# What does an *Albimonas* acetyltransferase want from a minibinder?

What is the target? It is a GNAT-family acetyltransferase from *Albimonas*; enzymes of this family move an acetyl group from acetyl-CoA onto other molecules. The sequence shown may be one domain of it.

Target sequence: MTRAPLSDPGAGSAAEPRPTGRVEIAEATSPEDLAAIRALCRAFRTWLMVRYVDHPDIIEAYYAEDRWEALLDDLPRLHAAPEGAILLARLDGRPAGCAMFAPLPEPDACEMKRMYVDGFARGTGVAAGLVEALCALAKARGRTVMRLDTGRIQVEAQALYARRGFVVRGPYYEAPPSLADFLVFMERPL

What is the starting binder? It is a 65-residue minibinder with three helices.

Starting design: MSRRRRRLTPREREILAIIRFHDFVAYIEIARGLSDGDDIVRSLARDYGFSLEEVRAVRRKVRGR

Predicted starting complex, target first:
């Protein structure tokens, strides 16, 4: 396709703008930030329901709507500083993604949870920025390792984490066999 | 601490995974031996059909012995 010019080739038609907006990442603290976090987590659940359509037992056990909403209302307690954090990414002022960390039984370790970037912001560096900001904050809070689990079919997330210095490891908690076979565990020194 | 000499059964691992996912603060307290359970654990037991006796058995196994 030559873009055969059916119109004036020298006209002031601008090239389609690329998404090159400013990414800002900060802890979510205001009611507006927390509302944005809940909205992103609802979008995350919707995305998961599509991705795991063949695994309704996973959705029923972990992502049932009433339980998910209760968890979302409780995020400030669950991720309270200094043992946890909730990060919100904005792209040109618009909520674009989130990531959180939580304590683990080992005091030097923490776990990345609910890493999600909304569709309009994919390919813009938001995901990598969230991973780096979360790891830097956890390190500033005295943690020496960040851990995560992710679905075995989540190959794009695994590739992102590998590029950001995470390596595959064995399980760090006793998951049931049906879940353990489904998961990949990774960690990164901080 | 070693990998624990007392193994969780598949059922017990399911119970722990549910608690861990929905309230990891409660999970951490159980793992550290600081709590027997709270209202969220009782609510999960009702919703997922496990008994409080099953939760106590899991707690004894994960207390880090």
């Amino acid at each position: 396709m030559t873009r055969a010019p059916l119109s004036d080739p020298g006209a002031g038609s601008a090239a389609e703008p690329r998404p090159t907006g400013r990414v800002e990442i900060a802890e979510a603290t205001s009611p507006e930030d927390l509302a944005a976090i809940r909205a992103l987590c609802r979008a995350f659940r919707t995305w998961l329901m599509v991705r795991y359509v063949d695994h309704p037992d996973i959705i029923e056990a972990y992502y049932a709507e009433d339980r998910w909403e209760a968890l979302l209302d409780d995020l400030p307690r669950l991720h309270a500083a200094p043992e946890g954090a909730i990060l919100l990414a904005r792209l040109d002022g618009r909520p674009a993604g989130c990531a959180m960390f939580a304590p683990l039984p080992e005091p030097d370790a923490c776990e990345m949870k609910r890493m999600y970037v909304d569709g309009f912001a994919r390919g813009t560096g938001v995901a990598a920025g969230l991973v780096e900001a979360l790891c830097a904050l956890a390190k500033a809070r005295g943690r020496t390792v960040m851990r995560l689990d992710t679905g075995r079919i989540q190959v794009e997330a695994q590739a992102l984490y590998a590029r950001r210095g995470f390596v595959v490891r064995g399980p760090y908690y006793e998951a049931p066999p049906s879940l353990a076979d489904f998961l990949v565990f990774m960690e990164r020194p901080l | 601490m070693s990998r624990r000499r007392r193994r969780l059964t598949p059922r017990e691992r399911e119970i722990l995974a549910i608690i861990r996912f929905h309230d990891f603060v409660a999970y951490i307290e159980i793992a550290r031996g600081l709590s027997d359970g709270d209202d969220i654990v009782r609510s999960l037991a009702r919703d997922y059909g496990f008994s409080l006796e099953e939760v106590r058995a899991v707690r004894r196994k994960v207390r880090g012995r």

Where does the binder sit? Its site on the target combines a helical face (Tyr62, Tyr63, Arg67, Leu71, Asp74, Arg77, Leu78), strand residues (Ala102, Pro103, Glu111, Lys113, Asp149), the loop Leu104 to Pro107, and the stretch from Tyr172 to Leu179. It therefore offers greasy patches, exposed backbone and charges of both signs.

How far can the answers be trusted? Structures and binding changes alike are a computer model's predictions, not laboratory observations.

## Helix 3, beside the target's Arg67

The binder's Ile40 makes only a faint contact with the target's Arg67. What happens to complex formation with leucine in place of Ile40?

Prediction: complex formation is strongly disfavoured, and the working design stays as it is. The model finds no dependable placement for this mutant, so there are no new contacts to read. Leucine is as greasy as isoleucine and similar in size, and the old contact doesn't explain so large a drop.

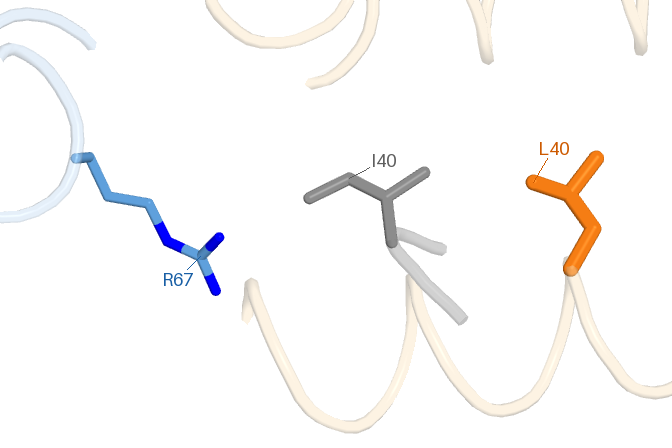
Leucine in place of Ile40 (orange; old side chain gray), laid onto the earlier design's pose, with the target's Arg67 in blue. In every panel, a dashed line is a polar contact in that particular model; the description keeps to bonds found in a majority of the models.

## The start of helix 2 and the middle of helix 1

The binder's Phe24 lies against the target's Leu78, His79, Ala102, Pro103 and Lys113. If we introduce histidine in place of Phe24, should we expect the binder to improve?

Prediction: yes, improvement is expected, and this mutant becomes the working design. His24 keeps all those neighbours, and its side chain adds a hydrogen bond to the backbone of the target's Leu78. Elsewhere, the binder's Arg20 gains a salt bridge with the target's Asp149. A likely reason is that histidine is aromatic yet polar, so it can pack and hydrogen-bond at once.

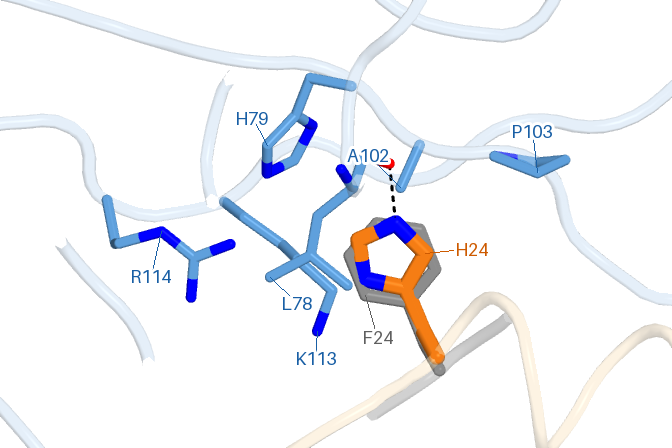
Histidine in place of Phe24, with the target's Leu78, His79, Ala102, Pro103, Lys113 and Arg114.

The next mutant carries three swaps: glutamine in place of Phe21, methionine in place of His24 and proline in place of Val25. Phe21 packs against the target's Tyr62, Tyr63, Trp68 and Leu71; His24 has the contacts just described; Val25 rests on Leu78. Do these swaps compromise recognition of the target?

Prediction: yes, recognition is compromised, and the working design is kept. Gln21 hydrogen-bonds to the backbone of Tyr62, and Pro25 still meets Leu78, but Met24 has only faint contacts. Salt bridges from the binder's Arg13 to Glu174 and Arg20 to Asp149 also disappear. Methionine's lack of a polar group to replace histidine's hydrogen bond may contribute, though the three swaps can't be separated.

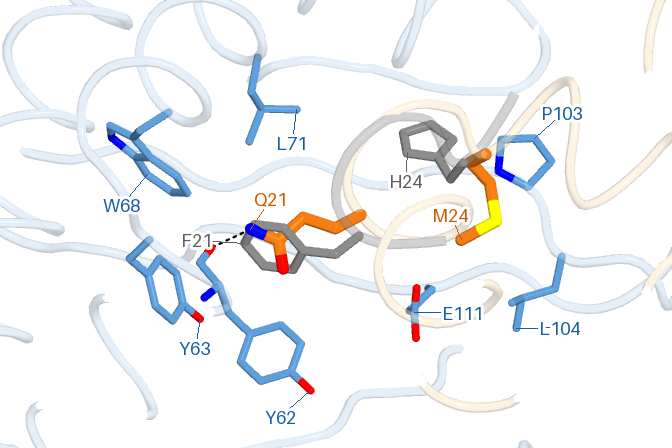
Methionine in place of His24 and glutamine in place of Phe21, with the target's Tyr62, Tyr63, Trp68, Leu71, Pro103, Leu104 and Glu111.

Now consider glutamate in place of Phe21, alanine in place of Asp23 and arginine in place of His24. Phe21 and His24 have the packing roles above, while Asp23, in the loop between helices 1 and 2, forms a salt bridge with the target's Arg77. What is the effect on binding?

Prediction: negative, and by a wide margin; the working design stands. With no reliable modelled pose, new contacts can't be described. One plausible factor is that uncharged alanine can't pair with Arg77, but the other two swaps may matter as much.

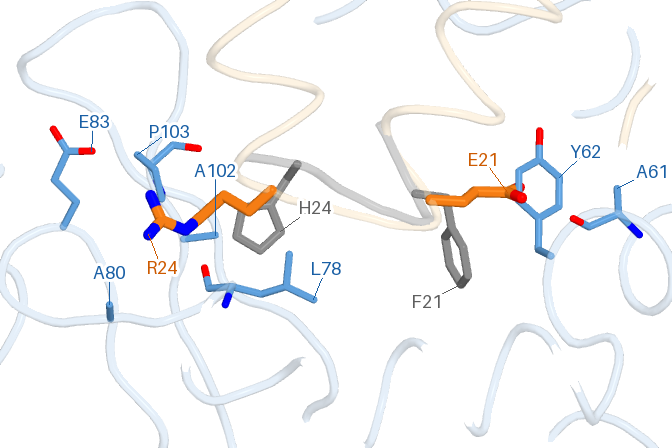
Arginine in place of His24 and glutamate in place of Phe21, laid onto the earlier design's pose, with the target's Ala61, Tyr62, Leu78, Ala80, Glu83, Ala102 and Pro103.

## Helix 1 and its flanks

This mutant has glycine in place of Leu8, valine in place of Arg20 and methionine in place of Ile28. Leu8 touches the target's Glu174. Arg20 packs on Tyr173 and bridges to Glu111 and Asp149, despite Lys113 nearby. Ile28 packs on Pro103, Leu104 and Pro105. Do the swaps sacrifice binding strength?

Prediction: yes, much of the strength is sacrificed, and the working design remains. The model can't place the mutant with confidence. Valine carries no charge to pair with Glu111 and Asp149, which may be part of the reason, but the trio isn't disentangled.

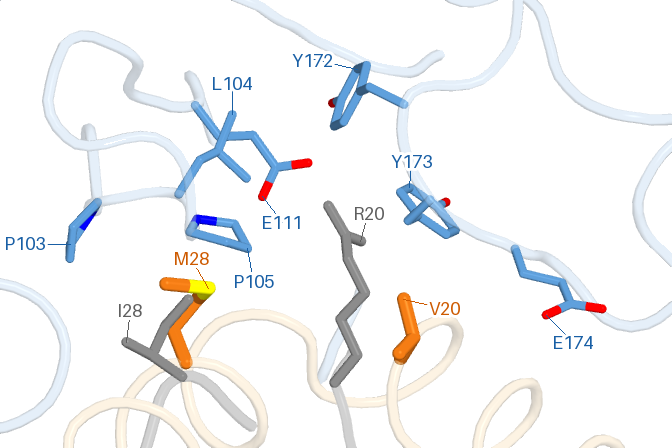
Valine in place of Arg20 and methionine in place of Ile28, with the target's Pro103, Leu104, Pro105, Glu111, Tyr172, Tyr173 and Glu174.

Next come tryptophan in place of Arg7, proline in place of Phe21 and methionine in place of Asp47. Arg7 has no steady contact with the target, Phe21 packs on the tyrosine-rich helical face, and Asp47 forms a salt bridge with Arg67. How does complex formation fare?

Prediction: it is strongly disfavoured, and the working design is unchanged. No trustworthy pose emerges. Proline tends to disrupt helices, and position 21 lies within helix 1, so that swap is a reasonable suspect, though not a proven one.

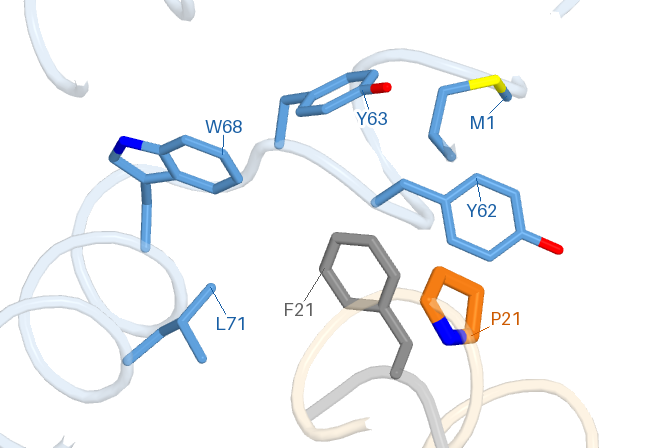
Proline in place of Phe21, with the target's Met1, Tyr62, Tyr63, Trp68 and Leu71.

The binder's Ala17 is a small residue on helix 1, touching the target's Tyr62 and Pro176. If we introduce phenylalanine in place of Ala17, should we expect improvement?

Prediction: no, expect no meaningful change; the working design is retained. Phe17 keeps both contacts and adds Tyr173 and Leu179, while the side chain of the binder's His22 loses its hydrogen bond to the backbone of Ala61. The larger aromatic surface may be offset by that loss.

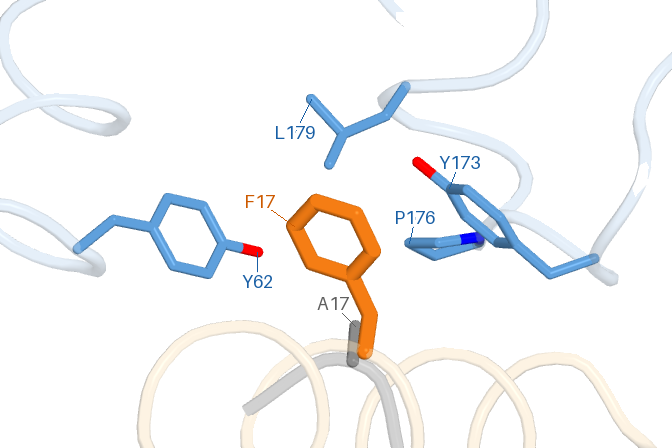
Phenylalanine in place of Ala17, with the target's Tyr62, Tyr173, Pro176 and Leu179.

Another triple mutant has glutamine in place of Phe21, lysine in place of His24 and valine in place of Ile28. The old residues cover, in turn, the Tyr62 and Tyr63 face, the Leu78 to Pro103 region, and the Pro103 to Pro105 loop. Is recognition compromised?

Prediction: yes, it is compromised, and the working design is kept. The whole binder shifts. Val28 holds its loop contacts and Lys24 bridges to Glu111, but Gln21 has only a faint contact with Pro176, and the binder's Leu8, Pro10 and Arg13 lose packing around Glu174 to Pro177. Lys24 also sits near the target's Lys113, a like charge that may count against it.

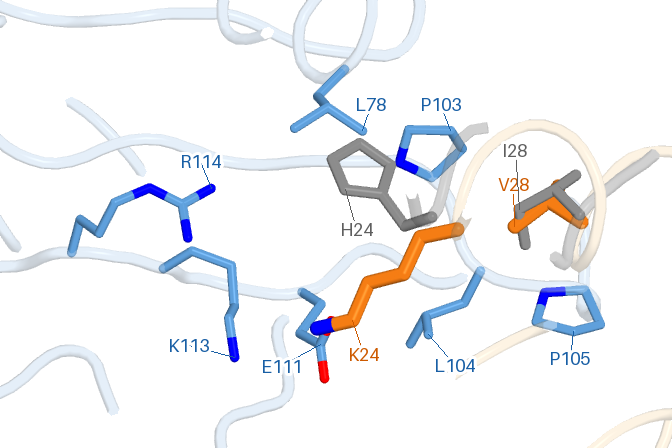
Lysine in place of His24 and valine in place of Ile28, with the target's Leu78, Pro103, Leu104, Pro105, Glu111, Lys113 and Arg114.

## The helix 2 face and Arg13

Take tryptophan in place of Asp23, leucine in place of His24 and isoleucine in place of Arg32. Asp23 pairs with the target's Arg77, His24 hydrogen-bonds to the backbone of Leu78, and Arg32's side chain does the same to the backbone of Leu104. What is the effect?

Prediction: negative, and severely so; the working design stays. The modelled pose is too uncertain to interpret. All three swaps replace polar or charged side chains with ones that can't form the same salt bridge or backbone hydrogen bonds, which fits the drop without showing which matters most.

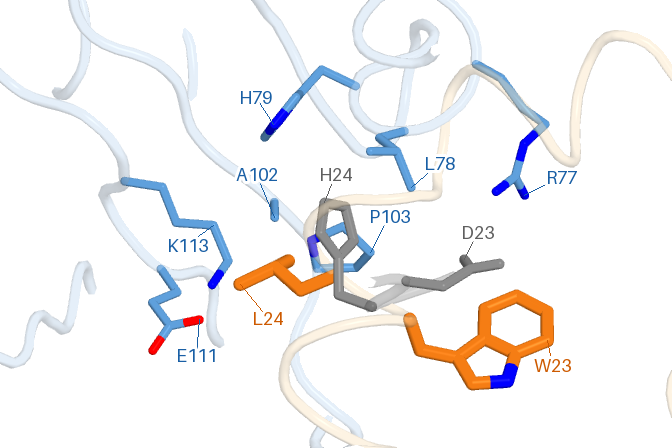
Leucine in place of His24 and tryptophan in place of Asp23, laid onto the earlier design's pose, with the target's Arg77, Leu78, His79, Ala102, Pro103, Glu111 and Lys113.

What does Arg32 contribute by itself? Its side chain hydrogen-bonds to the backbone of the target's Leu104. Does tyrosine in place of Arg32 sacrifice binding strength?

Prediction: yes, strength is sacrificed, and the working design holds. Tyr32 packs on Pro105, but the bond to Leu104 is gone, as are the binder's Ala31 contact with Pro105, Ser43 hydrogen bond to Arg67 and Arg65 salt bridge with Glu174. Aromatic packing probably doesn't make up for the lost polar contacts.

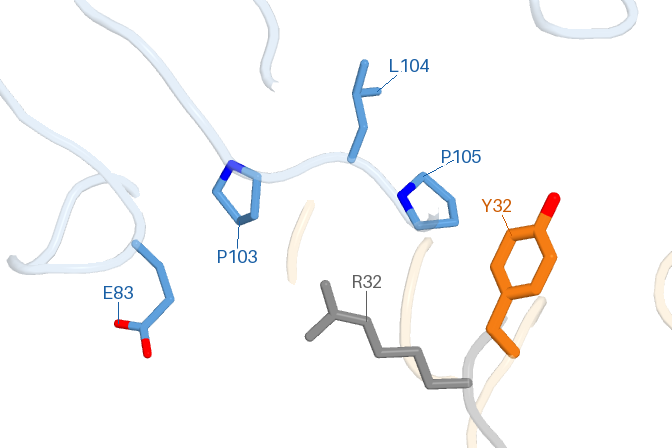
Tyrosine in place of Arg32, with the target's Glu83, Pro103, Leu104 and Pro105.

The binder's Arg13 lies along Glu174, Ala175 and Pro176 of the target and forms a salt bridge with Glu174. What becomes of complex formation with methionine in place of Arg13?

Prediction: it is strongly disfavoured, and the working design is unchanged. The model offers no pose worth reading. Methionine is long enough to pack but has no charge to answer Glu174, which is a likely part of the cause in this version of the binder.

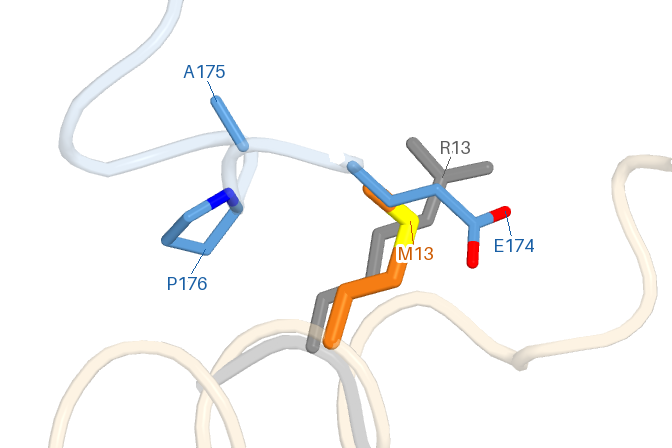
Methionine in place of Arg13, laid onto the earlier design's pose, with the target's Glu174, Ala175 and Pro176.

## Both helices against the tyrosines and prolines

This mutant combines phenylalanine in place of Ala17, asparagine in place of His22 and valine in place of Ala31. Ala17 touches Tyr62 and Pro176; His22 packs on Tyr62 and Arg67 and hydrogen-bonds to the backbone of Ala61; Ala31 rests on Pro105. Should we expect improvement?

Prediction: yes, improvement is expected, and this triple mutant becomes the working design. Phe17 reaches Tyr62, Tyr173, Pro176 and Leu179. Asn22 touches the target only lightly, and Val31 stays on Pro105. Arg32 now packs on Pro105 and hydrogen-bonds to its backbone instead of Leu104's. Phenylalanine at 17 alone left the prediction unchanged, so the gain depends on the other swaps or on the combination; valine's extra greasy surface beside Pro105 may help.

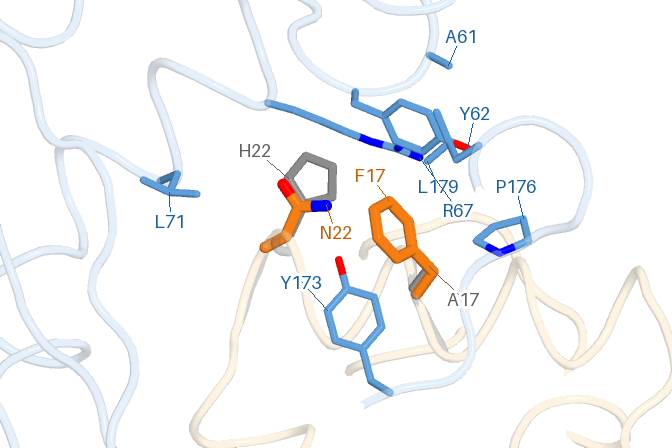
Phenylalanine in place of Ala17 and asparagine in place of His22, with the target's Ala61, Tyr62, Arg67, Leu71, Tyr173, Pro176 and Leu179.

In the new working design, the binder's Phe21 packs on the target's Tyr62 and Tyr63. Does glutamine in place of Phe21, with nothing else altered, compromise recognition?

Prediction: no, recognition is essentially unaffected, and the working design stays. Gln21 keeps Tyr62 but not Tyr63, while the binder's Phe17 picks up Ala61. That neighbouring contact may compensate for the smaller packing surface.

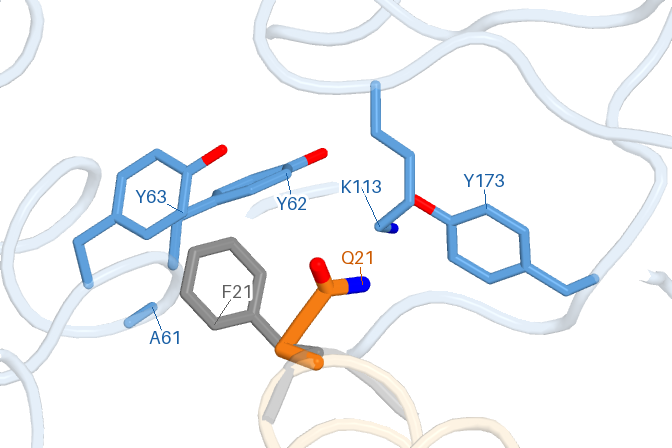
Glutamine in place of Phe21, with the target's Ala61, Tyr62, Tyr63, Lys113 and Tyr173.

Consider glycine in place of Ile18, isoleucine in place of Asp23 and valine in place of His24. Ile18 only grazes Tyr62 and Arg67; Asp23 bridges to Arg77, although the target's Asp74 is a like charge nearby; His24 packs and hydrogen-bonds around Leu78. What is the effect?

Prediction: negative, by a large margin, so the working design remains. No dependable pose is available. Isoleucine can't replace aspartate's charge opposite Arg77, a plausible contributor within an unresolved trio.

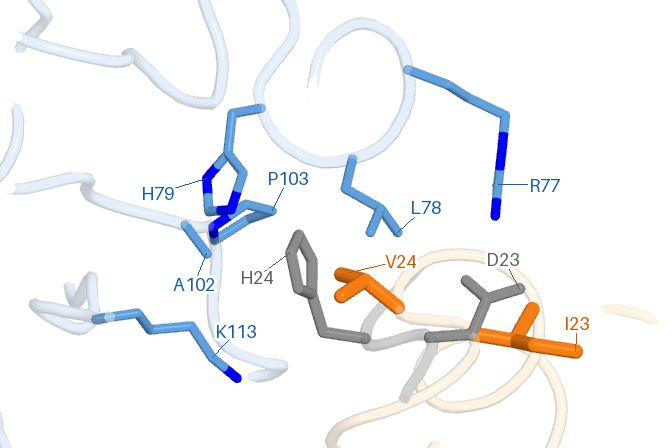
Valine in place of His24 and isoleucine in place of Asp23, laid onto the earlier design's pose, with the target's Arg77, Leu78, His79, Ala102, Pro103 and Lys113.

Next are aspartate in place of Arg13, tyrosine in place of Asn22 and tryptophan in place of Val31. Arg13 packs on Glu174 and Pro177, Asn22 has only light contacts, and Val31 sits on Pro105. Is binding strength sacrificed?

Prediction: yes, heavily, and the working design is kept. Tyr22 gains a side-chain hydrogen bond to the backbone of Tyr62 and packs on Arg67 and Leu71, and Trp31 still meets Pro105. Asp13, however, places a negative charge near the negative Glu174, a probable penalty, though not one isolated here.

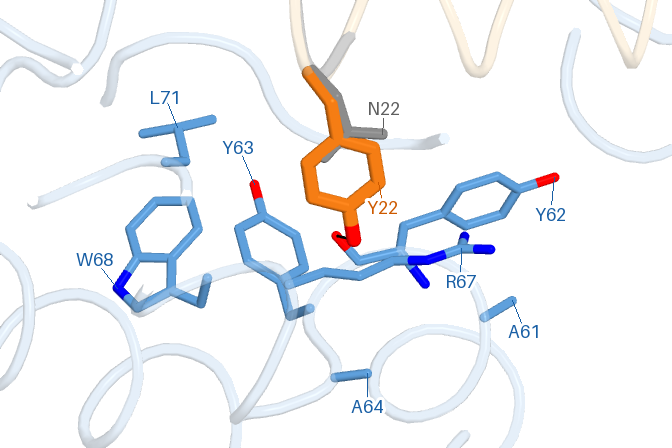
Tyrosine in place of Asn22, with the target's Ala61, Tyr62, Tyr63, Ala64, Arg67, Trp68 and Leu71.

What about glutamine in place of Phe21, valine in place of Ile28 and aspartate in place of Ser51? Phe21 packs on Tyr62 and Tyr63, Ile28 on Pro103 to Pro105, and Ser51 has no steady contact with the target. How does complex formation respond?

Prediction: it is left about the same, and the working design stays. Gln21 keeps Tyr62, Val28 keeps all three loop contacts, and Asp51 remains without a steady partner. Valine and isoleucine are both greasy and branched, which may explain why the loop contacts survive.

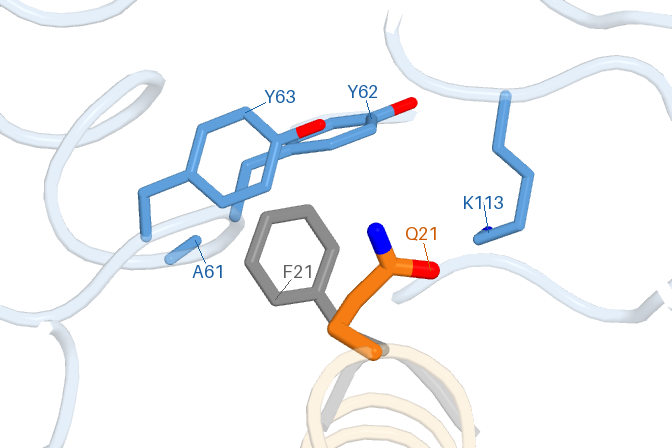
Glutamine in place of Phe21, with the target's Ala61, Tyr62, Tyr63 and Lys113.

Finally, take valine in place of Arg13, tryptophan in place of Phe17 and valine in place of His24. Arg13 packs on Glu174 and Pro177, Phe17 spans Tyr62 to Leu179, and His24 packs and hydrogen-bonds around Leu78. Should we expect the binder to improve?

Prediction: no, expect no meaningful change; the working design is retained. Val13 packs on Glu174 and Pro176, and Trp17 adds Ala61 to Phe17's contacts. Val24 keeps Leu78, Ala102 and Pro103 but loses the hydrogen bond. Tryptophan's larger surface may offset that loss.

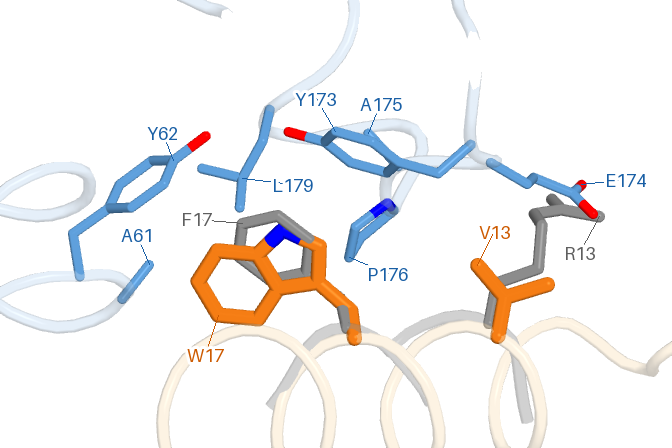
Tryptophan in place of Phe17 and valine in place of Arg13, with the target's Ala61, Tyr62, Tyr173, Glu174, Ala175, Pro176 and Leu179.

## The complete interface

Which design comes out best? It is the starting binder with His24, Phe17, Asn22 and Val31, and it is predicted to bind far better than the start.

Final design: MSRRRRRLTPREREILFIIRFNDHVAYIEIVRGLSDGDDIVRSLARDYGFSLEEVRAVRRKVRGR

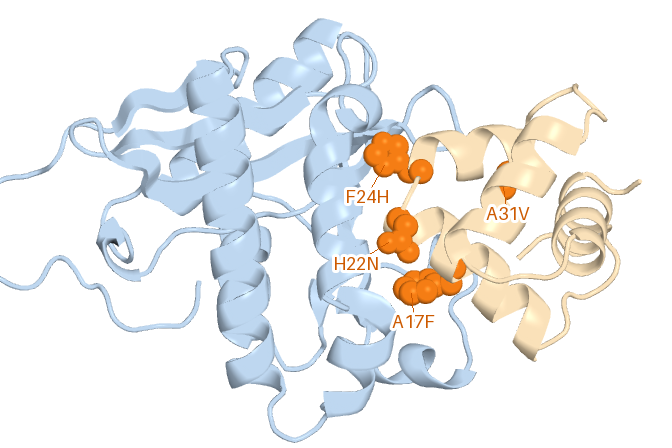
The whole final complex, with the target pale blue, the binder pale orange and the side chains that differ from the start as orange spheres.

## What this target wants from a binder

Which positions carry the interface? The predictions favor a broad aromatic at 17 against Tyr62, Tyr173, Pro176 and Leu179, though phenylalanine there made no difference alone. They favor compact, greasy side chains at 28 and 31 along the Pro103 to Pro105 loop. At 24, histidine improved on phenylalanine by itself; valine was tolerated in one combination, while methionine, lysine, arginine and leucine appeared only in mutants that declined.

Where does charge matter? Arg32 is best kept, since tyrosine alone weakened the prediction. Arg20, facing Glu111 and Asp149, and Asp23, facing Arg77, also look worth keeping: every mutant lacking either fell sharply, but always with other swaps present. Arg13 depends on context: methionine alone was very damaging in the earlier design, yet valine was tolerated in a later combination.

What should be avoided? Be wary of a negative charge at 13 near Glu174, proline within helix 1, and even a mild swap at Ile40. Position 21 is more forgiving: glutamine was neutral in the later design, so phenylalanine isn't essential there.